Target, a DUF4124 domain-containing protein from Methylomonas: MKPLLYIVAATCVMAIPPAANAAAYKCTVAGKVVYQQSPCAGEGNAVKIDNDTEEKKLNRQMESQEAARRRQELDNMAKGVDRRNAQEINTQMQILENQRQRQEALDFHRRRAEEYRALEEESKIHGSEYMEVWGRNHAEEQEKRANELQ

Starting nanobody (VHH): QVQLQESGGGLVQPGGSLRLSCAASGDIGSLNVVGWYRQAPGHQRELVAVKFDDEPTAYTESVKGRFTISRDNARKMVYLQMNSLKPEDTAVYYCNAIARPPSAPSGRPQTYWGQGTQVTVSS

Co-folded model of the target and the binder:
């Protein structure tokens, strides 16, 4: 349904506003232009009088409204793309932060395992079997945690 | 040059208390693992207590509940609070540290020892 034709103009624009008619004649008589509903006596041109001005105005208004809607739709789509790009960047930053934290944890567990291994060795040298086993067990736990993070 | 220096030993009566101190100096970096060992005449040197820069802390069974290892990282100090001392605690007490020198932070940890301080528990 096109709402483009809701107004019916009944008057001639140039001389008298016409009733809303589909056809009218522009007749030239003795150098004067006369608009009438009947055919010209002699030679003349039929000119559609115009509901056209109101119809053209309505059509332009509707086209402008559609253009405004489409413009707003495109603007909304562009804002959606910008939001998606920002979300993608935030996701990548989170991935990089998680990788950094994982590497720090890996380095911690490896360094701690080496410290427990040094304690194990000192305990072995000094004949402390309890602390030798204690150091070994904790070193192995740290090594396991490091391996899980690789 | 790295040095560990103990202090605070001495003669004490049974049931008494002493607090040992150990000052770390030189290019030792962070004290990752610190500990106290002791050696009685005619015995091997034995671990008394060990402490990491976080938990855990461990003690040999004969001193649990009586001795407390602590540390002050800012001053690079290690302490051993010894309470309820027994004649069996008579020994030379050694400070120990396991650390990576700052010049080789990714290298193997190295072990450092103090000169020892005498603790005698006798009436």
């Amino acid at each position: 349904m096109k709402p483009l034709l809701y107004i019916v103009a009944a008057t001639c624009v140039m001389a008298i506003p016409p009733a809303a008619n589909a056809a009218a004649y522009k007749c030239t008589v003795a150098g004067k232009v006369v608009y009438q509903q009947s055919p010209c006596a002699g030679e003349g041109n039929a000119v559609k009088i115009d509901n056209d001005t109101e119809e053209k105005k309505l059509n332009r208004q509707m086209e402008s409204q559609e253009a405004a809607r489409r413009r707003q739709e495109l603007d909304n789509m562009a804002k959606g793309v910008d939001r998606r790009n920002a979300q993608e960047i935030n996701t990548q930053m989170q991935i990089l932060e998680n990788q950094r934290q994982r590497q720090e944890a890996l380095d911690f567990h490896r360094r701690r395992a080496e410290e427990y291994r040094a304690l194990e060795e000192e305990s072995k040298i000094h004949g402390s079997e309890y602390m030798e086993v204690w150091g070994r067990n904790h070193a192995e736990e740290q090594e396991k945690r490091a391996n899980e993070l690789q | 040059q790295v040095q560990l220096q103990e202090s605070g030993g001495g003669l004490v009566q049974p049931g008494g208390s002493l607090r040992l101190s150990c000052a770390a100096s030189g290019d030792i970096g962070s004290l990752n693992v610190v500990g106290w060992y002791r050696q009685a005449p005619g015995h091997q040197r034995e671990l008394v207590a060990v402490k990491f820069d976080d938990e855990p802390t461990a003690y040999t069974e004969s001193v649990k509940g009586r001795f407390t290892i602590s540390r002050d990282n800012a001053r690079k100090m290690v302490y051993l609070q010894m309470n309820s001392l027994k004649p069996e605690d008579t020994a030379v007490y050694y400070c120990n540290a396991i650390a990576r020198p700052p010049s080789a932070p990714s290298g193997r940890p190295q072990t450092y020892w103090g000169q020892g301080t005498q603790v005698t528990v006798s009436s």

The target site is mostly helical. It runs from a charged patch (R111, R112, E114, E115) through Y116, A118 and L119 to E122 and H126, then past a short loop to Y130, M131, W134 and H138. Numbering is sequential along each chain and follows no antibody scheme. All structures and binding outcomes here are computed, not measured.

## Design 1

N32->I + F52->L changes a CDR1 asparagine that hydrogen-bonds to target E115 and a CDR2 ring lying against target R112, Y116, L119 and W134. In predicted binding, this is a step backward from the starting design. No reliable pose emerges, so either the lost hydrogen bond or the lost ring could be responsible.

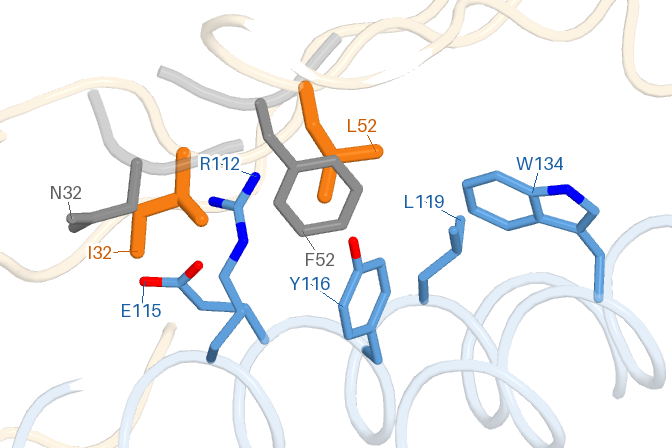
F52->L and N32->I near target R112, E115, Y116, L119 and W134, with old side chains gray, new ones orange and target residues blue. Dashes in these pictures mark polar contacts in a single prediction; the discussion ignores those that don't recur across predictions.

## Design 2

F52->V + R100->E shrinks the same ring and reverses a CDR3 charge that pairs with target E114 and E115. Set against the start, the variant has inferior predicted binding. Its placement is uncertain, but valine may underfill the site and glutamate may repel the target's acids.

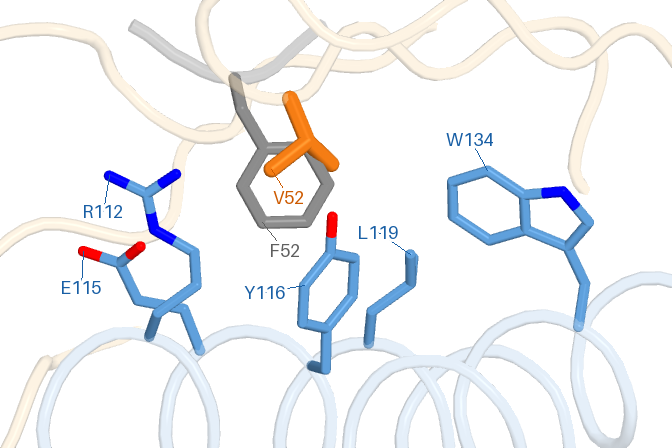
F52->V beside target Y116, L119 and W134.

## Design 3

R100->W + G107->S replaces that arginine, which also sits close to target R111, and a glycine that grazes target E114. The modelled complex seems more tightly bound, and this becomes the current lead. W100 rests against target R111, E114 and E115 and hydrogen-bonds to E115, while S107 stays peripheral. Covering the patch without repelling R111 may outweigh the lost salt bridges and hydrogen bonds, though neither mutation is tested alone.

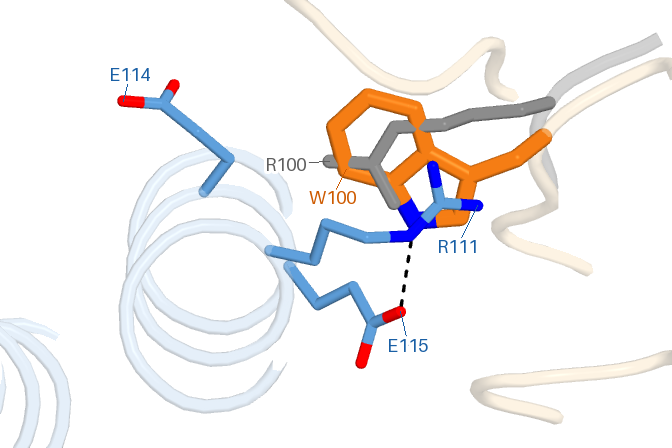
R100->W with target R111, E114 and E115.

## Design 4

D54->V + A58->Y alters CDR2, where D54 forms a salt bridge with target R112 and A58 touches target M131 and W134. Predicted binding improves on the current lead, and both mutations carry forward. V54 has no lasting contact, while Y58 lies against target Y130 and M131. The ring's broader surface plausibly makes up for the salt bridge, although V54 may contribute indirectly.

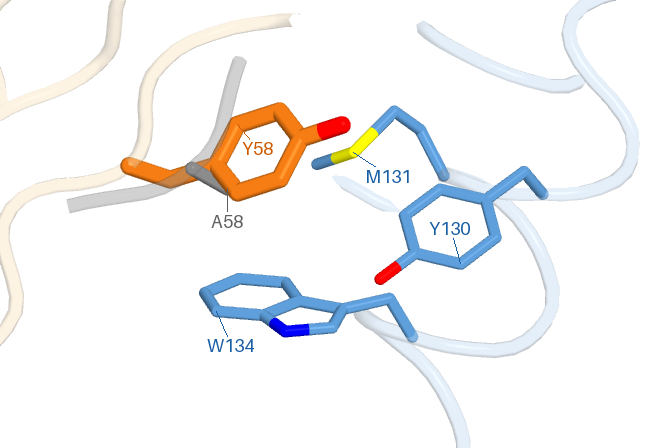
A58->Y with target Y130, M131 and W134.

## Design 5

E55->R + I98->P + P109->R involves, respectively, a backbone hydrogen bond to target R112, packing against target A118 and L119, and contact with target E114. Against the current lead, predicted binding is far inferior. The model settles on no clear pose. Proline may distort the base of CDR3, and the added positive charges may suit the target's arginines poorly.

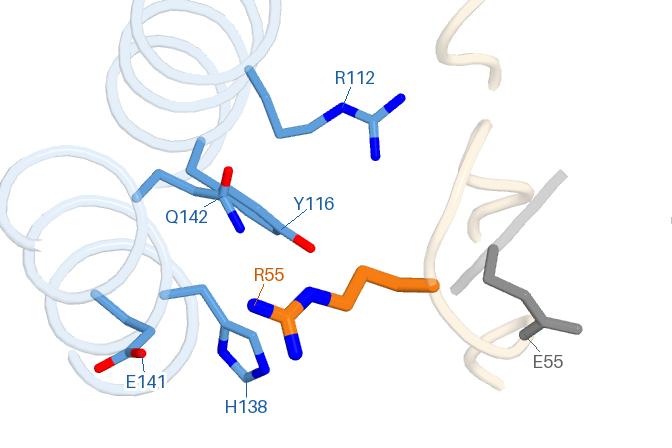
E55->R, overlaid on the earlier pose, near target R112, Y116 and H138.

## Design 6

N32->R + Y58->M replaces an asparagine now only brushing target E115 and the ring on target Y130 and M131. The modelled complex seems much more loosely bound. R32 gains a salt bridge to target E115 but approaches target R111, and binder W100 loses its hydrogen bond to E115. M58 keeps the tyrosine's partners and adds target W134. Disturbance of the charged patch is a likely cost, though the missing ring may matter too.

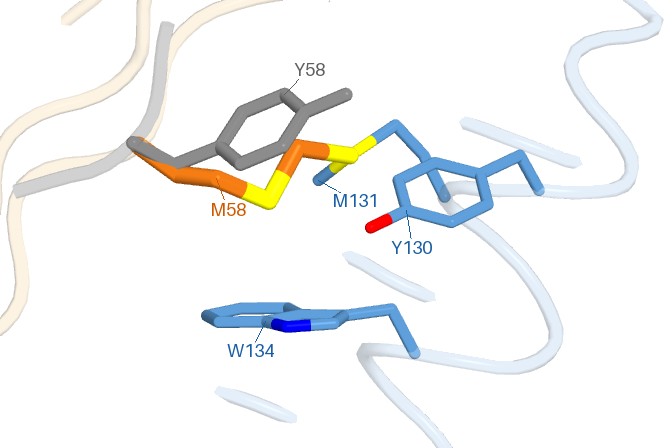
Y58->M with target Y130, M131 and W134.

## Design 7

E55->Y + Y58->V changes the residue with a backbone hydrogen bond to target R112 and the ring covering target Y130 and M131. For predicted binding, this is a step backward. Y55 reaches target Y116, W134 and H138, and V58 retains its neighbours, but binder V50 leaves target L119 as other contacts shift. The smaller valine may seat CDR2 less well.

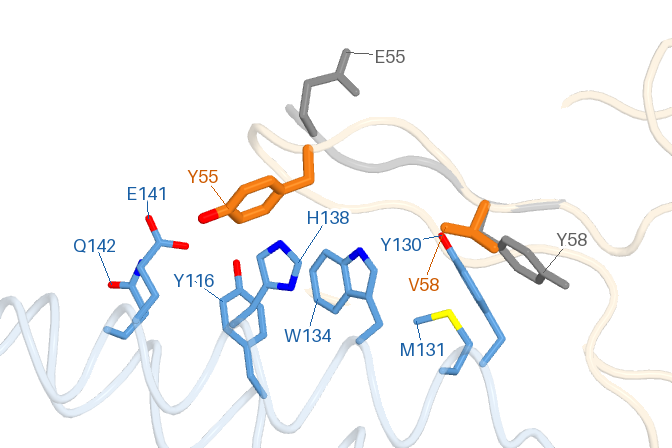
E55->Y and Y58->V near target Y116, Y130, M131, W134 and H138, with the old binder overlaid on the new pose.

## Design 8

P56->E + I98->L swaps a CDR2 proline resting on target Y116 and W134 and the isoleucine on target A118 and L119. Compared with the current lead, computed binding is inferior. E56 pairs with target R112 and hydrogen-bonds to Y116, while L98 adds target E115 to the existing contacts. These gains may not repay the loss of proline's rigidity and nonpolar packing.

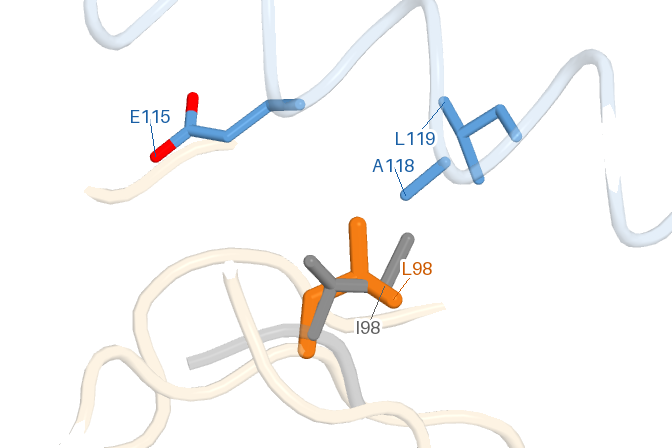
I98->L with target E115, A118 and L119.

## Design 9

V33->Y + Y58->W + I98->D enlarges the residues touching target E115 and target Y130 and M131, and puts an acid opposite target A118 and L119. The predicted complex seems far looser. There is no dependable pose, but burying a charge against nonpolar residues is probably costly, and the larger rings may crowd the interface.

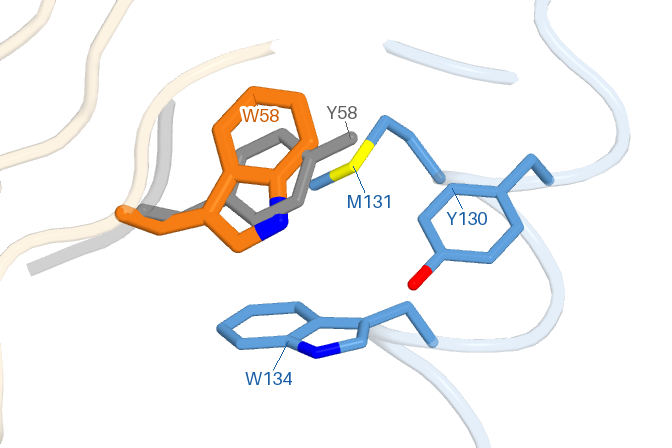
Y58->W, overlaid on the earlier pose, with target Y130, M131 and W134.

## Design 10

F52->W + W100->Q enlarges the ring on target R112, Y116 and L119 and removes the one over target R111, E114 and E115. In predicted binding, this is a large step backward. The binder cannot be placed with confidence. Tryptophan may be too bulky at 52, and glutamine offers less surface at 100.

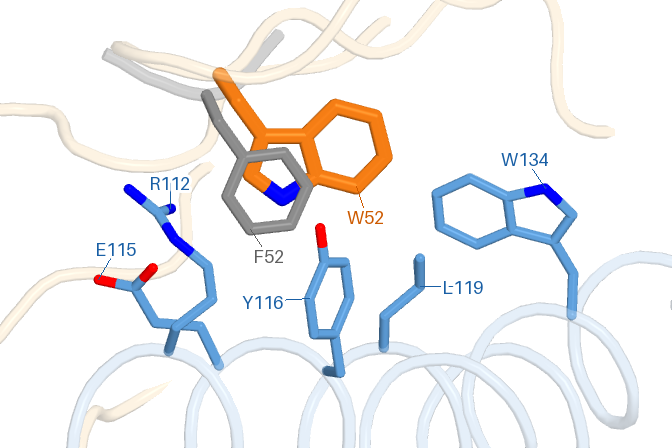
F52->W among target R112, Y116, L119 and W134.

## Design 11

V33->I + V50->P + Y58->R replaces valines touching target E115 and L119, respectively, and the tyrosine on target Y130 and M131. Set beside the current lead, the variant shows inferior modelled binding. I33 adds target Y116 and L119, P50 trades L119 for M131, and R58 keeps only Y130. Proline may disturb its strand, and arginine probably suits this nonpolar patch less well.

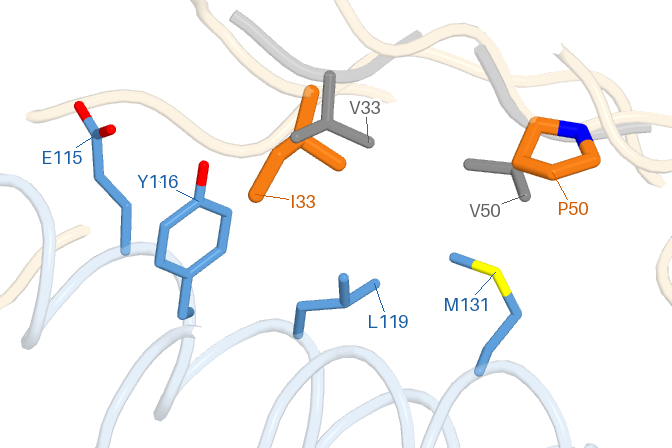
V33->I and V50->P near target E115, Y116, L119 and M131, with the old binder overlaid on the new pose.

## Design 12

F52->Y + D53->Q adds a hydroxyl to the ring facing target L119 and neutralizes an aspartate paired with target R112. The computed complex seems much more loosely bound. Y52 hydrogen-bonds to target E115 but leaves L119, and Q53 makes no stable contact. Binder E55 takes over the salt bridge, apparently without offsetting these losses.

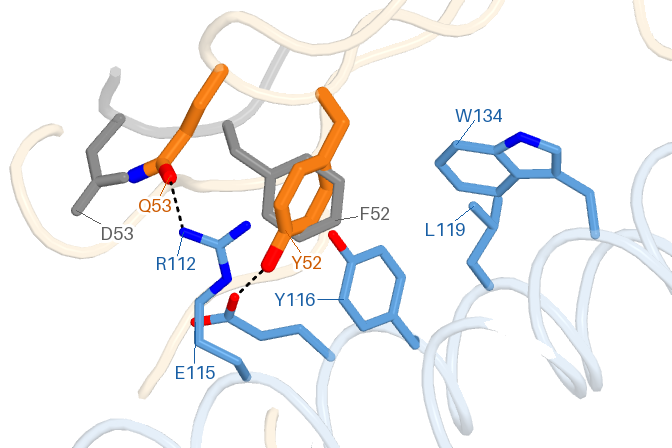
F52->Y and D53->Q with target R112, E115, Y116 and L119.

## Design 13

F52->D + P109->L replaces the ring against target R112, Y116 and L119 and the CDR3 proline against target E114. Predicted binding falls far behind the current lead. No convincing pose results. Aspartate is probably a poor match for a largely hydrophobic site, and leucine may loosen the loop.

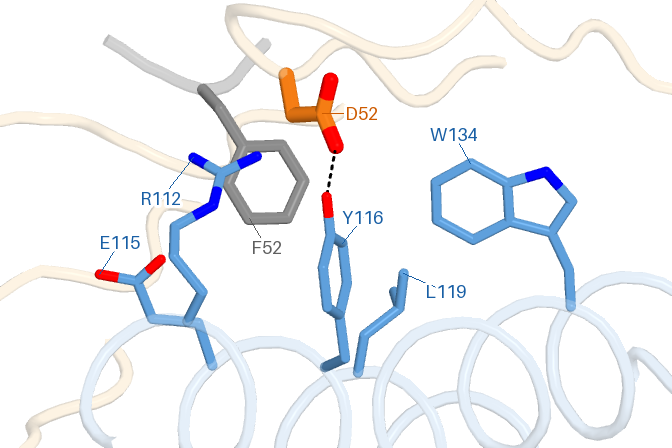
F52->D near target R112, Y116, L119 and W134.

## Design 14

E55->W + T57->A + Q110->R changes the glutamate with a backbone hydrogen bond to target R112, along with two residues lacking steady contacts. Against the current lead, predicted binding is superior, and all three mutations carry forward. W55 lies against target W134 and H138 and hydrogen-bonds to target Y116, a bond Y55 lacks in design 7. A57 and R110 stay off the interface, while the framework gains contacts at target H126 and S128 and loses them at E122. Aromatic packing by W55 is a plausible explanation, but its effect is not isolated.

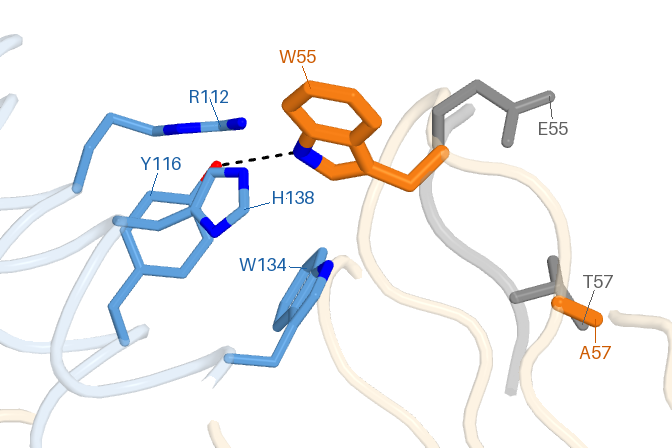
E55->W and T57->A near target R112, Y116, W134 and H138, with the old binder overlaid on the new pose.

## Design 15

F52->G + T111->E removes the ring now touching target E115, Y116, L119 and W134 and changes a CDR3 threonine resting on target E122. The modelled complex seems far more loosely bound. Its geometry is unresolved, but glycine would leave a cavity and the new glutamate could repel E122.

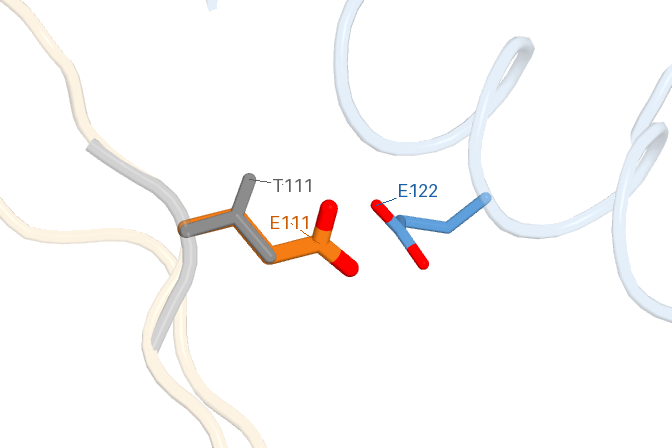
Binder T111->E, overlaid on the earlier pose, beside target E122.

## Design 16

W55->V + W100->I puts branched aliphatic residues in place of the rings on target W134 and H138 and on target R111, E114 and E115. In predicted binding, this is a major setback. No trustworthy pose is found. Both replacements are smaller and lack the indole hydrogen-bond donor, which may explain the drop.

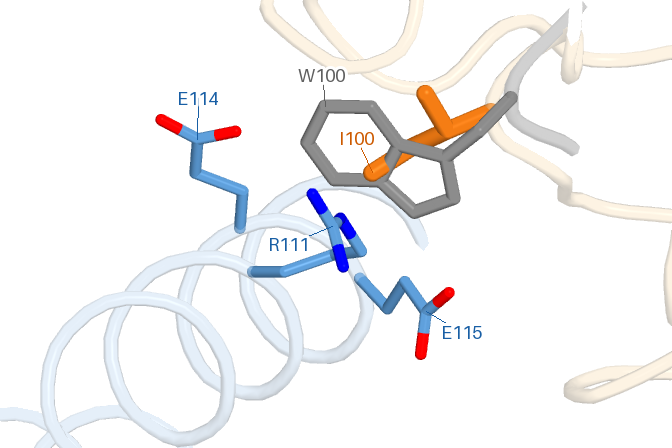
W100->I with target R111, E114 and E115.

## What the predictions favor

The best overall is design 14: QVQLQESGGGLVQPGGSLRLSCAASGDIGSLNVVGWYRQAPGHQRELVAVKFDVWPAYYTESVKGRFTISRDNARKMVYLQMNSLKPEDTAVYYCNAIAWPPSAPSSRPRTYWGQGTQVTVSS

It carries D54->V + E55->W + T57->A + A58->Y + R100->W + G107->S + Q110->R. Its predicted binding is far better than the start's, and its interface is modelled with moderate confidence.

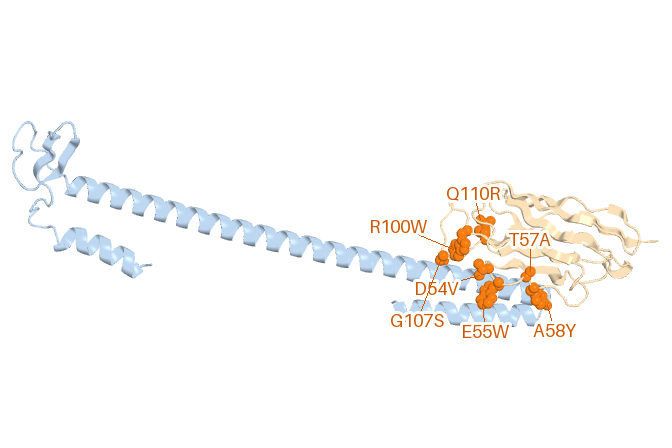
The final complex, with the target pale blue, the binder pale orange and side chains that differ from the start as orange spheres.

Every design combines mutations, so preferences at single positions are inferences. The predictions favor aromatic binder residues across the site: tryptophan at 100 over the target's charged patch, tryptophan at 55 by target Y116, W134 and H138, and tyrosine at 58 on target Y130 and M131. They also favor keeping phenylalanine at 52, since every design that replaces it fares worse.

Around these rings, the favored binder keeps nonpolar V50 and I98 against target L119, acidic D53 by target R112, and framework Y37, R45 and W113 around target H126. The predictions argue against proline at binder positions 50 or 98, acids facing nonpolar or acidic target residues, and arginine close to target R111, even where it forms a salt bridge.